The target is the ribosomal processing cysteine protease Prp from a Bacillota bacterium.

Target sequence: MIEIKVKRDNKGNPVNIEIQGHALFAPHGNDIVCAAVSVLTQTIIFALEDLVGLKLPVKMEEGYLLIAPPAKMGKEQEEKCHLLLETMLLGLEETAKAYPRYILFKD

Starting nanobody, numbered sequentially along the chain: QVQLQESGGGLVQAGGSLRLSCAASGSISILFTATWYRQAPGKQREWVATMLLIFFKQYASSVEGRFTLSRDNAKNTVYLQMNSLKPEDTAVYYCNLSRLRDDYWGQGTQVTVSS

The predicted pose of the binder on its target:
């Protein structure tokens, strides 16, 4: 199971997104749930770094990913960062609806 | 500009183990797709294994169960642990790191497995 925890500030913006575990949908190379989570997270992280110009504090280990926005951003970068992180979460939420035995959003 | 350095190759007896390293330097972070390829003399380069971020790993059928991908984020390094090596694993091994439309390649490291 992949577990996703989202911490938000008082404005509702994501300030910590923690993703951990493995879906265990299929053996390595055939786990489409792990592939979907990986593509969604990788695409958004690349967009933040390469298209928005942000250096994200990302902690990444086997079966563990922590994404947080940088503490200081320009106003335009901040708006784009929140949009992209919400887009990532939207994709992860829709994937969880499709694979409810394999992805869980936690408080 | 990203620079890649493969290391960990060498001569090993059949049934032995080696760990290949691919260290990235420059402005690129650990946020990339990592792929290992190999090329034996007189053969075309073949895909060995791919790691998409941290949740998805895929291996060629010829190495599955023997080779393992991992990464050390603090060192900005990807590893290929090669166990139960066979003479047919003899090749130059190349690391590829990709981001969006950019591809980065190392110079390769020689692996020789004697029978």
């Amino acid at each position: 199971m992949i577990e996703i925890k989202v911490k938000r500030d008082n404005k509702g913006n994501p300030v910590n997104i923690e993703i951990q575990g493995h879906a265990l949908f299929a053996p390595h190379g055939n786990d489409i749930v792990c592939a979907a989570v990986s593509v969604l997270t990788q695409t958004i992280i690349f967009a933040l770094e390469d298209l928005v110009g942000l250096k994200l504090p990302v902690k990444m280990e086997e079966g563990y990913l922590l994404i947080a926005p940088p503490a200081k951003m320009g106003k335009e970068q901040e708006e784009k960062c929140h949009l992209l992180l919400e887009t990532m979460l939207l994709g992860l939420e829709e994937t969880a609806k499709a694979y409810p035995r394999y992805i869980l959003f936690k408080d | 500009q990203v620079q890649l350095q493969e290391s960990g190759g060498g001569l090993v007896q059949a049934g032995g183990s080696l760990r290949l390293s691919c260290a990235a330097s420059g402005s690129i972070s650990i946020l990339f797709t990592a792929t290992w390829y190999r090329q034996a003399p007189g053969k075309q380069r073949e895909w060995v294994a791919t790691m998409l971020l941290i949740f998805f790993k895929q291996y060629a059928s010829s190495v599955e169960g023997r080779f393992t991908l991992s990464r050390d984020n603090a060192k900005n390094t990807v590893y290929l642990q090669m166990n139960s090596l066979k003479p047919e694993d003899t090749a130059v091994y190349y690391c590829n790191l990709s981001r969006l439309r950019d591809d980065y390649w190392g110079q390769g490291t020689q692996v020789t497995v004697s029978s």

All structures here are computed, and each reported effect rests on a modelled interface rather than a measurement.

The binder's Arg99, in CDR3, packs against target Phe46 and forms salt bridges with Glu49 and Asp50. Is R99S a neutral change for binding?

Prediction: No, it's detrimental. The mutant cannot be placed reliably on the target. Serine is short and uncharged, so it may forfeit support that the starting design relies on.

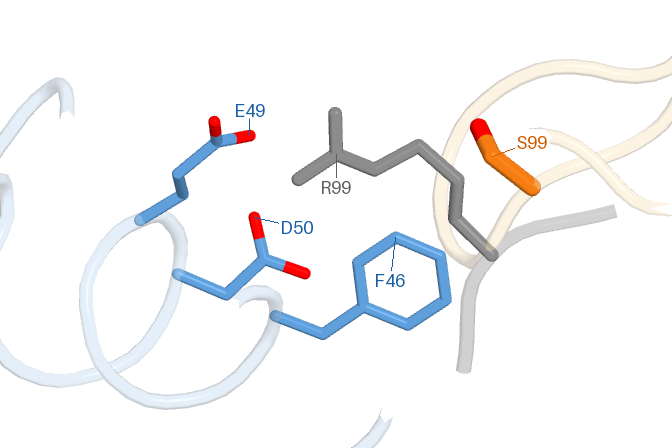
R99S beside target Phe46, Glu49 and Asp50, with the old side chain gray, the new one orange and target residues blue. The close-ups each come from a single predicted structure, whose polar contacts are dashed; the text goes by what most predictions agree on, which may be fewer bonds.

The binder's neighbouring Leu100 rests on target Phe46 and Asp50. Would you expect L100F to help engage the target?

Prediction: No, engagement seems unaffected. The ring touches target Asp50 and Leu51 instead, apparently an even trade, and leucine stays.

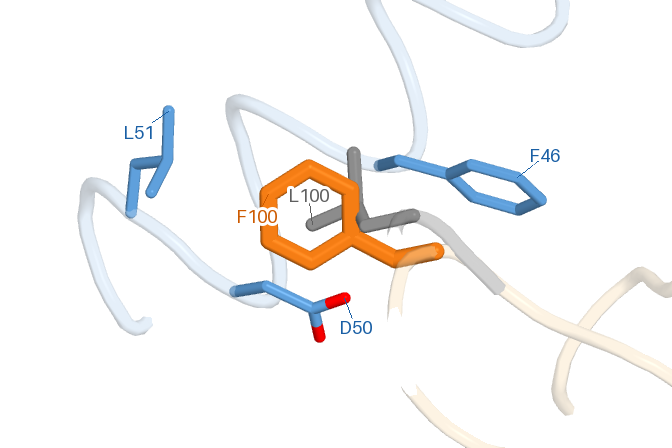
L100F with target Phe46, Asp50 and Leu51.

In CDR2, the binder's Leu52 lies against the target helix at Ser38 and Gln42. Does L52P favour or disfavour binding?

Prediction: It disfavours binding. No dependable binding mode emerges, perhaps because proline constrains the backbone at the start of a heavily engaged loop.

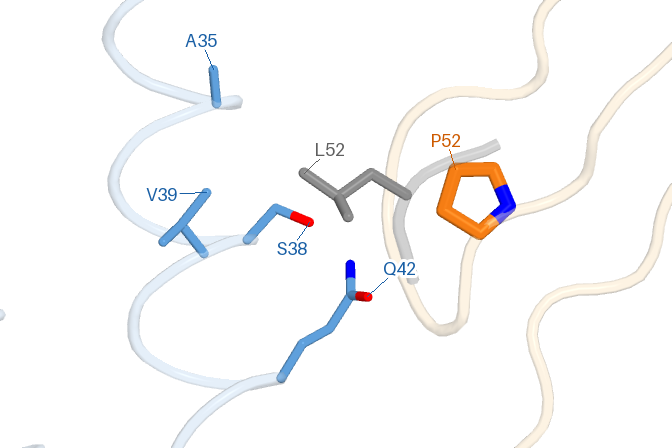
L52P with target Ala35, Ser38, Val39 and Gln42.

The binder's Phe55, in CDR2, nestles among target Ile19, Cys34, Val37, Ser38, Gly63 and Leu65, while Arg99 reaches Phe46, Glu49 and Asp50. Does F55H+R99Q strengthen the hold?

Prediction: No, binding gets weaker, and the mutant's position is uncertain. Histidine may be too polar for this largely hydrophobic pocket, but the lost charge at 99 could also contribute.

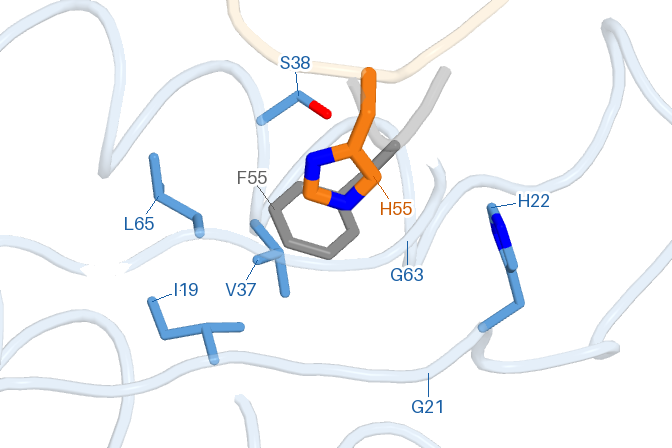
F55H, overlaid on the earlier pose, with target Ile19, Val37 and Leu65.

The binder's Leu53, also in CDR2, touches target Thr41, Gln42 and Met60, beside Phe55 in its pocket. Is L53I+F55W a neutral change?

Prediction: No, it's beneficial, and this becomes the best design so far. Ile53 contacts target Gln42, Phe46 and Met60, with a backbone hydrogen bond to Gln42. Trp55 meets Ile19, His22, Val37 and Gly63. The larger ring may fill the pocket better, though the replacements are not tested separately here.

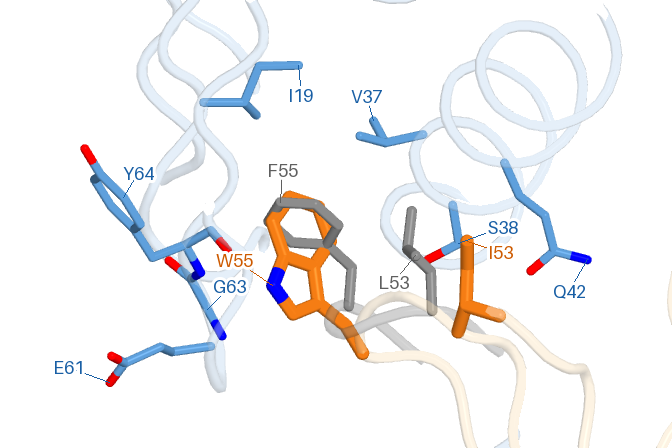
L53I+F55W with target Ile19, Val37, Gln42 and Gly63.

The binder's Leu52 still touches target Ser38 and Gln42, and Leu100 touches Phe46 and Asp50. Would you expect L52H+L100I to help?

Prediction: No, it should hinder engagement. The complex is too uncertain to read contacts from. A rigid, polar ring may fit poorly at 52, but isoleucine could share the blame.

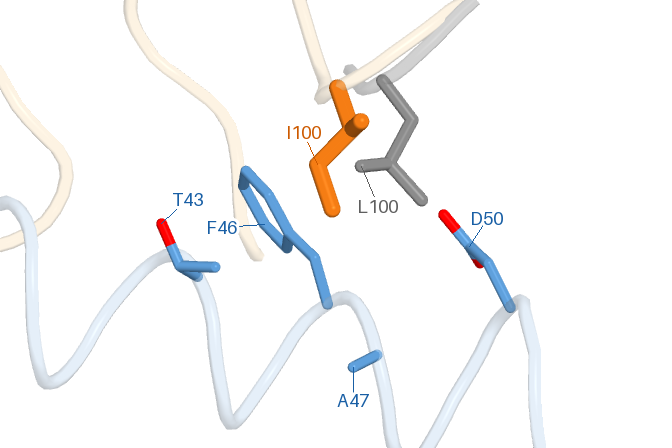
L100I with target Thr43, Phe46, Ala47 and Asp50.

The binder's Leu31, in CDR1, now touches target Met60, Leu52 lies on Ser38 and Gln42, and Arg99 keeps its salt bridges. Does L31F+L52M+R99A favour or disfavour binding?

Prediction: It favours binding, and all three replacements carry forward. Phe31 covers target Ile45, Phe46, Val58, Met60 and Leu65, and its backbone hydrogen-bonds to Gln42. Met52 reaches Ser38 and Val39, and Ala99 stays against Phe46.

The salt bridges at 99 are thus dispensable in this setting, perhaps offset by the new packing and a fresh hydrogen bond from binder Ser29 to target Glu49. No single replacement can take the credit.

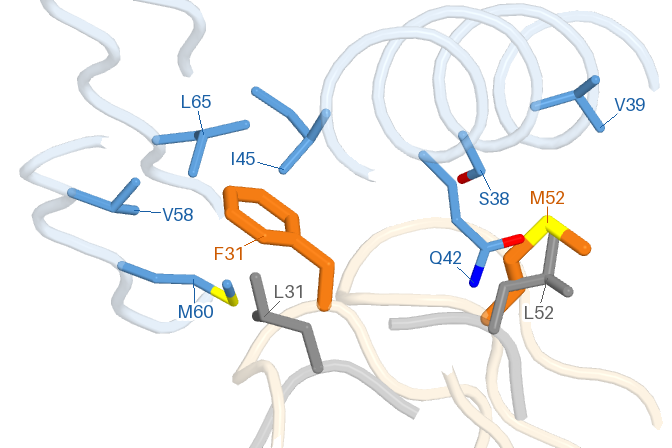
L31F+L52M with target Val39, Gln42, Ile45 and Met60.

The binder's Phe31 covers that hydrophobic patch, and Lys57 in CDR2 pairs with target Glu62. Does F31I+K57R strengthen the hold?

Prediction: No, binding gets weaker. Ile31 keeps some packing but loses the backbone bond to target Gln42. Arg57 touches His28 and bonds to Gly29 through the backbone, without the salt bridge. Either loss could matter.

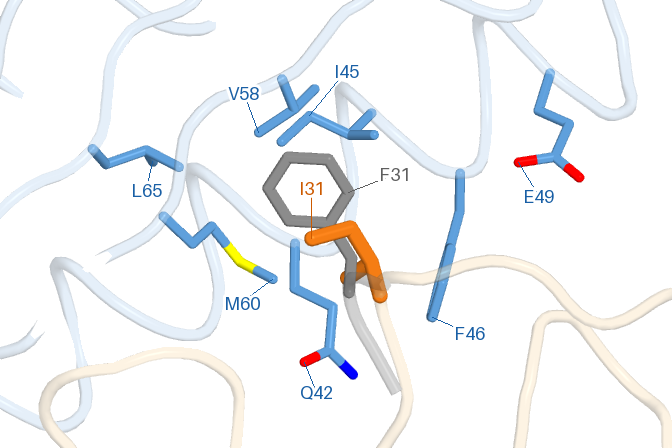
F31I with target Gln42, Ile45, Phe46 and Met60.

In the best design so far, the binder's Leu100 touches only target Phe46. Is L100S a neutral change?

Prediction: No, it's beneficial, and serine is kept. It retains the Phe46 contact and hydrogen-bonds to target Asp50. A small hydroxyl group probably suits this acidic edge better than a hydrocarbon does.

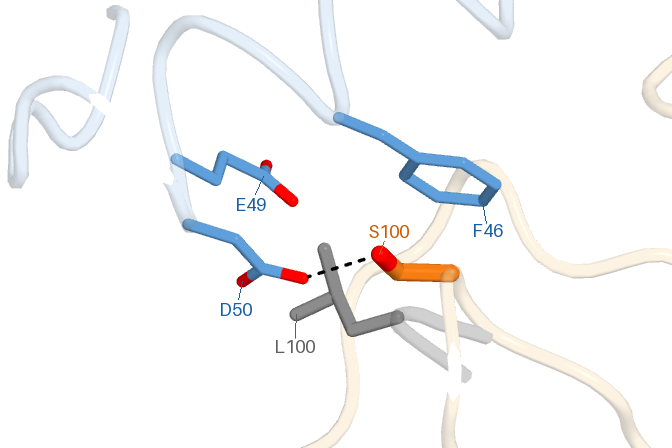
L100S with target Phe46, Glu49 and Asp50.

The binder's Ile30, in CDR1, rests on target Val58 and Met60, next to Phe31 on the hydrophobic patch. Would you expect I30L+F31N to help?

Prediction: No, it should hinder engagement severely. Leu30 keeps only target Met60. Asn31 hydrogen-bonds to the Gln42 backbone but sits against Ile45 and Phe46, where a polar amide may be costly. The two effects cannot be separated.

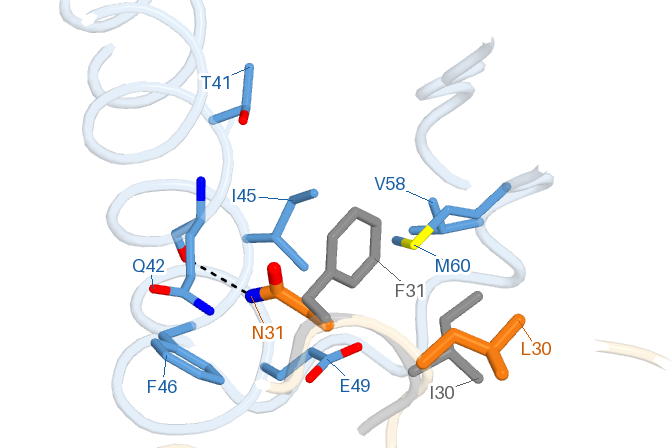
I30L+F31N with target Gln42, Ile45, Val58 and Met60.

The binder's Phe31 combines broad packing, from target Ile45 to Leu65, with a backbone bond to Gln42. Does F31G favour or disfavour binding?

Prediction: It favours binding, giving a new best design so far. Gly31 keeps only the backbone bond. The contacts do not explain the gain, although glycine's flexibility might let the loop settle with less strain.

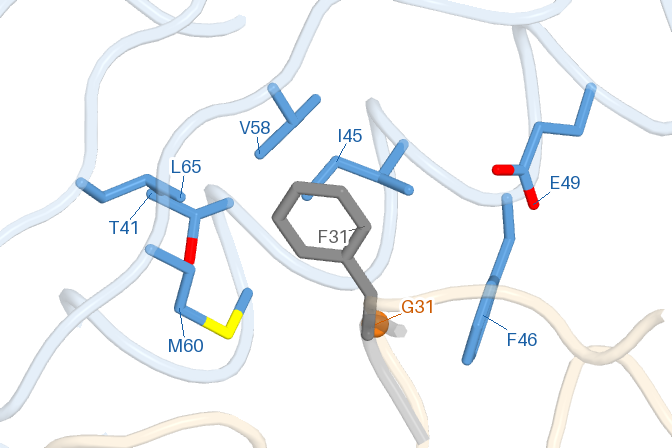
F31G with target Ile45, Phe46, Val58 and Met60.

The binder's Ile53 now lies against target Ser38, Gln42 and Met60. Does I53L strengthen the hold?

Prediction: No, binding stays roughly where it was, and isoleucine remains. Leucine keeps those contacts and adds target Thr41. The isomers seem interchangeable, hinting that tryptophan drove the earlier L53I+F55W gain.

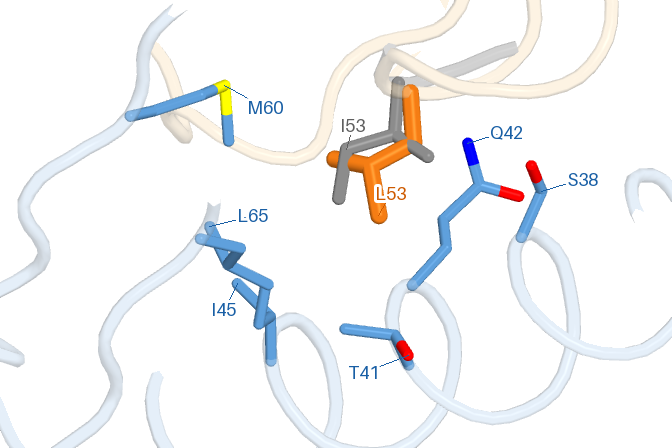
I53L with target Ser38, Thr41, Gln42 and Met60.

In CDR1, the binder's Ser29 touches target Phe46 and hydrogen-bonds to Glu49, while Gly31 bonds to Gln42. Is S29V+G31Q a neutral change?

Prediction: No, it's strongly detrimental. Val29 makes no lasting contact, and Gln31 touches only target Met60. Losing the hydrogen bonds at these positions probably loosens the loop, though each replacement's share is unknown.

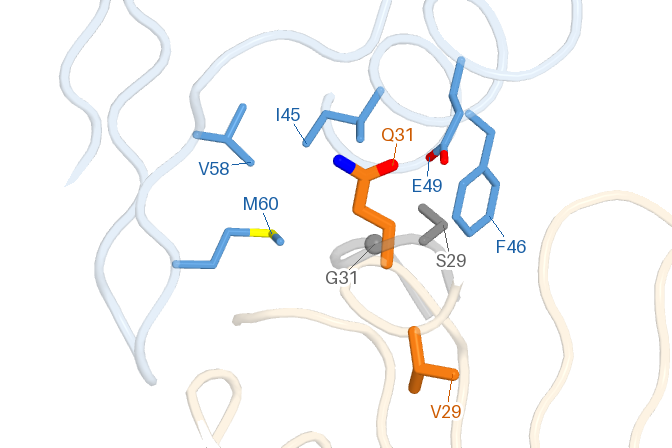
S29V+G31Q with target Phe46, Glu49 and Met60.

The binder's Ile30 contacts target Val58 and Met60, and Ile53 contacts Ser38, Gln42 and Met60. Would you expect I30D+I53L to help?

Prediction: No, engagement seems unaffected, so neither is adopted. Asp30 only grazes the target, while Leu53 adds Thr41 and Leu65. Since I53L alone is neutral, the packing at 30 appears to contribute little.

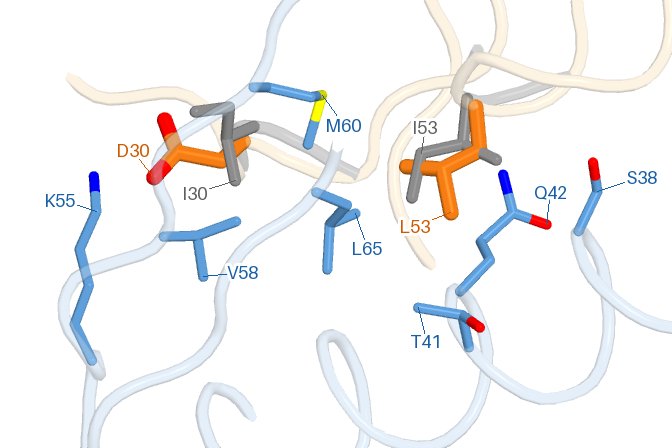
I30D+I53L with target Thr41, Val58, Met60 and Leu65.

The binder's Ile54, in CDR2, lies along target Met60, Gly63 and Tyr64, and Ile30 rests on Val58 and Met60. Does I30W+I54N favour or disfavour binding?

Prediction: It disfavours binding. Trp30 touches only target Val58. Asn54 keeps Met60 and hydrogen-bonds to the backbone of Glu61 and Tyr64. These bonds may not repay the lost hydrophobic cover, or tryptophan may be too bulky.

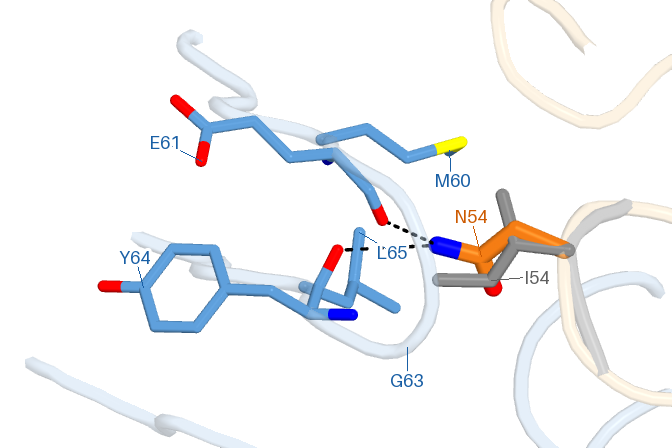
I54N with target Met60, Glu61, Gly63 and Tyr64.

The binder's Ile30, Ile53 and Ile54 all converge on target Met60. Does I30D+I53L+I54V strengthen the hold?

Prediction: No, binding stays roughly where it was, and the isoleucines remain. Asp30 again makes only glancing contact, and Leu53 adds target Thr41. Val54 touches Met60, Glu61 and Gly63, with a backbone bond to Gly63, so a smaller branched hydrophobe seems adequate.

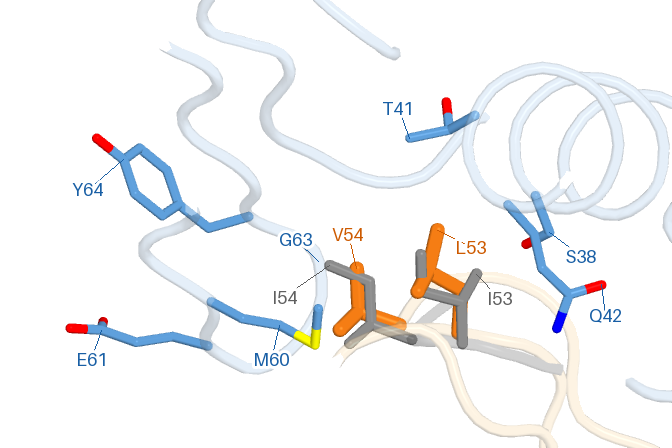
I53L+I54V with target Thr41, Met60, Glu61 and Gly63.

The binder's Gln58, in CDR2, rests on target Gly29, while Ile30 and Ile53 share Met60. Is I30D+I53L+Q58K a neutral change?

Prediction: No, it's strongly detrimental, and the mutant has no convincing placement. Because I30D+I53L is neutral, lysine is the likely cause, at least in this combination. No contacts are available to show why.

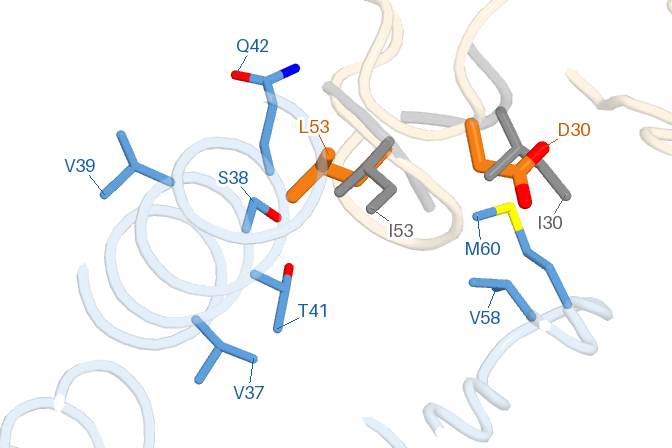
I30D+I53L, overlaid on the earlier pose, with target Gln42, Val58 and Met60.

The best design overall carries L31G+L52M+L53I+F55W+R99A+L100S. It is predicted to bind far better than the start, with moderate confidence in its interface.

Final sequence: QVQLQESGGGLVQAGGSLRLSCAASGSISIGFTATWYRQAPGKQREWVATMMIIWFKQYASSVEGRFTLSRDNAKNTVYLQMNSLKPEDTAVYYCNLSASRDDYWGQGTQVTVSS

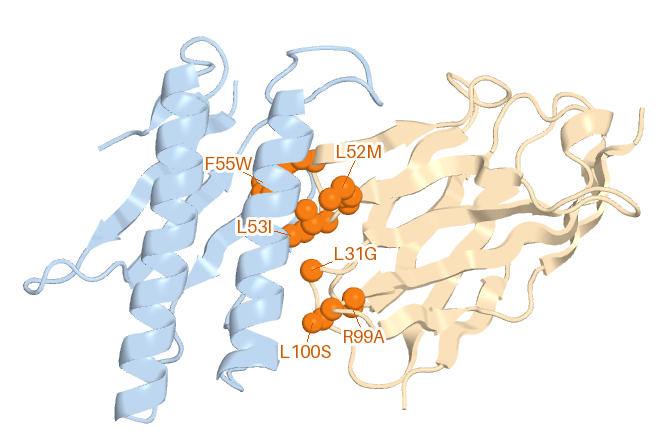
The final complex, with the target pale blue, the binder pale orange and side chains that differ from the start as orange spheres.

What does this target want from a binder? The predictions favour an interface centred on CDR2. Binder position 55 suits a large aromatic residue among target Ile19, Cys34, Val37 and Leu65. Positions 53 and 54 suit branched hydrophobes against Met60, and 52 accommodates methionine beside Val39. Phe56, Lys57 and Gln58 meet the target loop around Gly29, with Lys57 also pairing with Glu62.

Elsewhere, the predictions favour small residues. Glycine at binder position 31 keeps a backbone bond to target Gln42, serines at 29 and 100 bond to Glu49 and Asp50, and alanine suffices at 99 in the final setting.

Proline at 52 and, in the starting design, serine at 99 are predicted to be harmful, and lysine at 58 probably is too. Amide side chains at 31 or 54 and histidine at 52 or 55 also warrant caution, although they appear only alongside other replacements.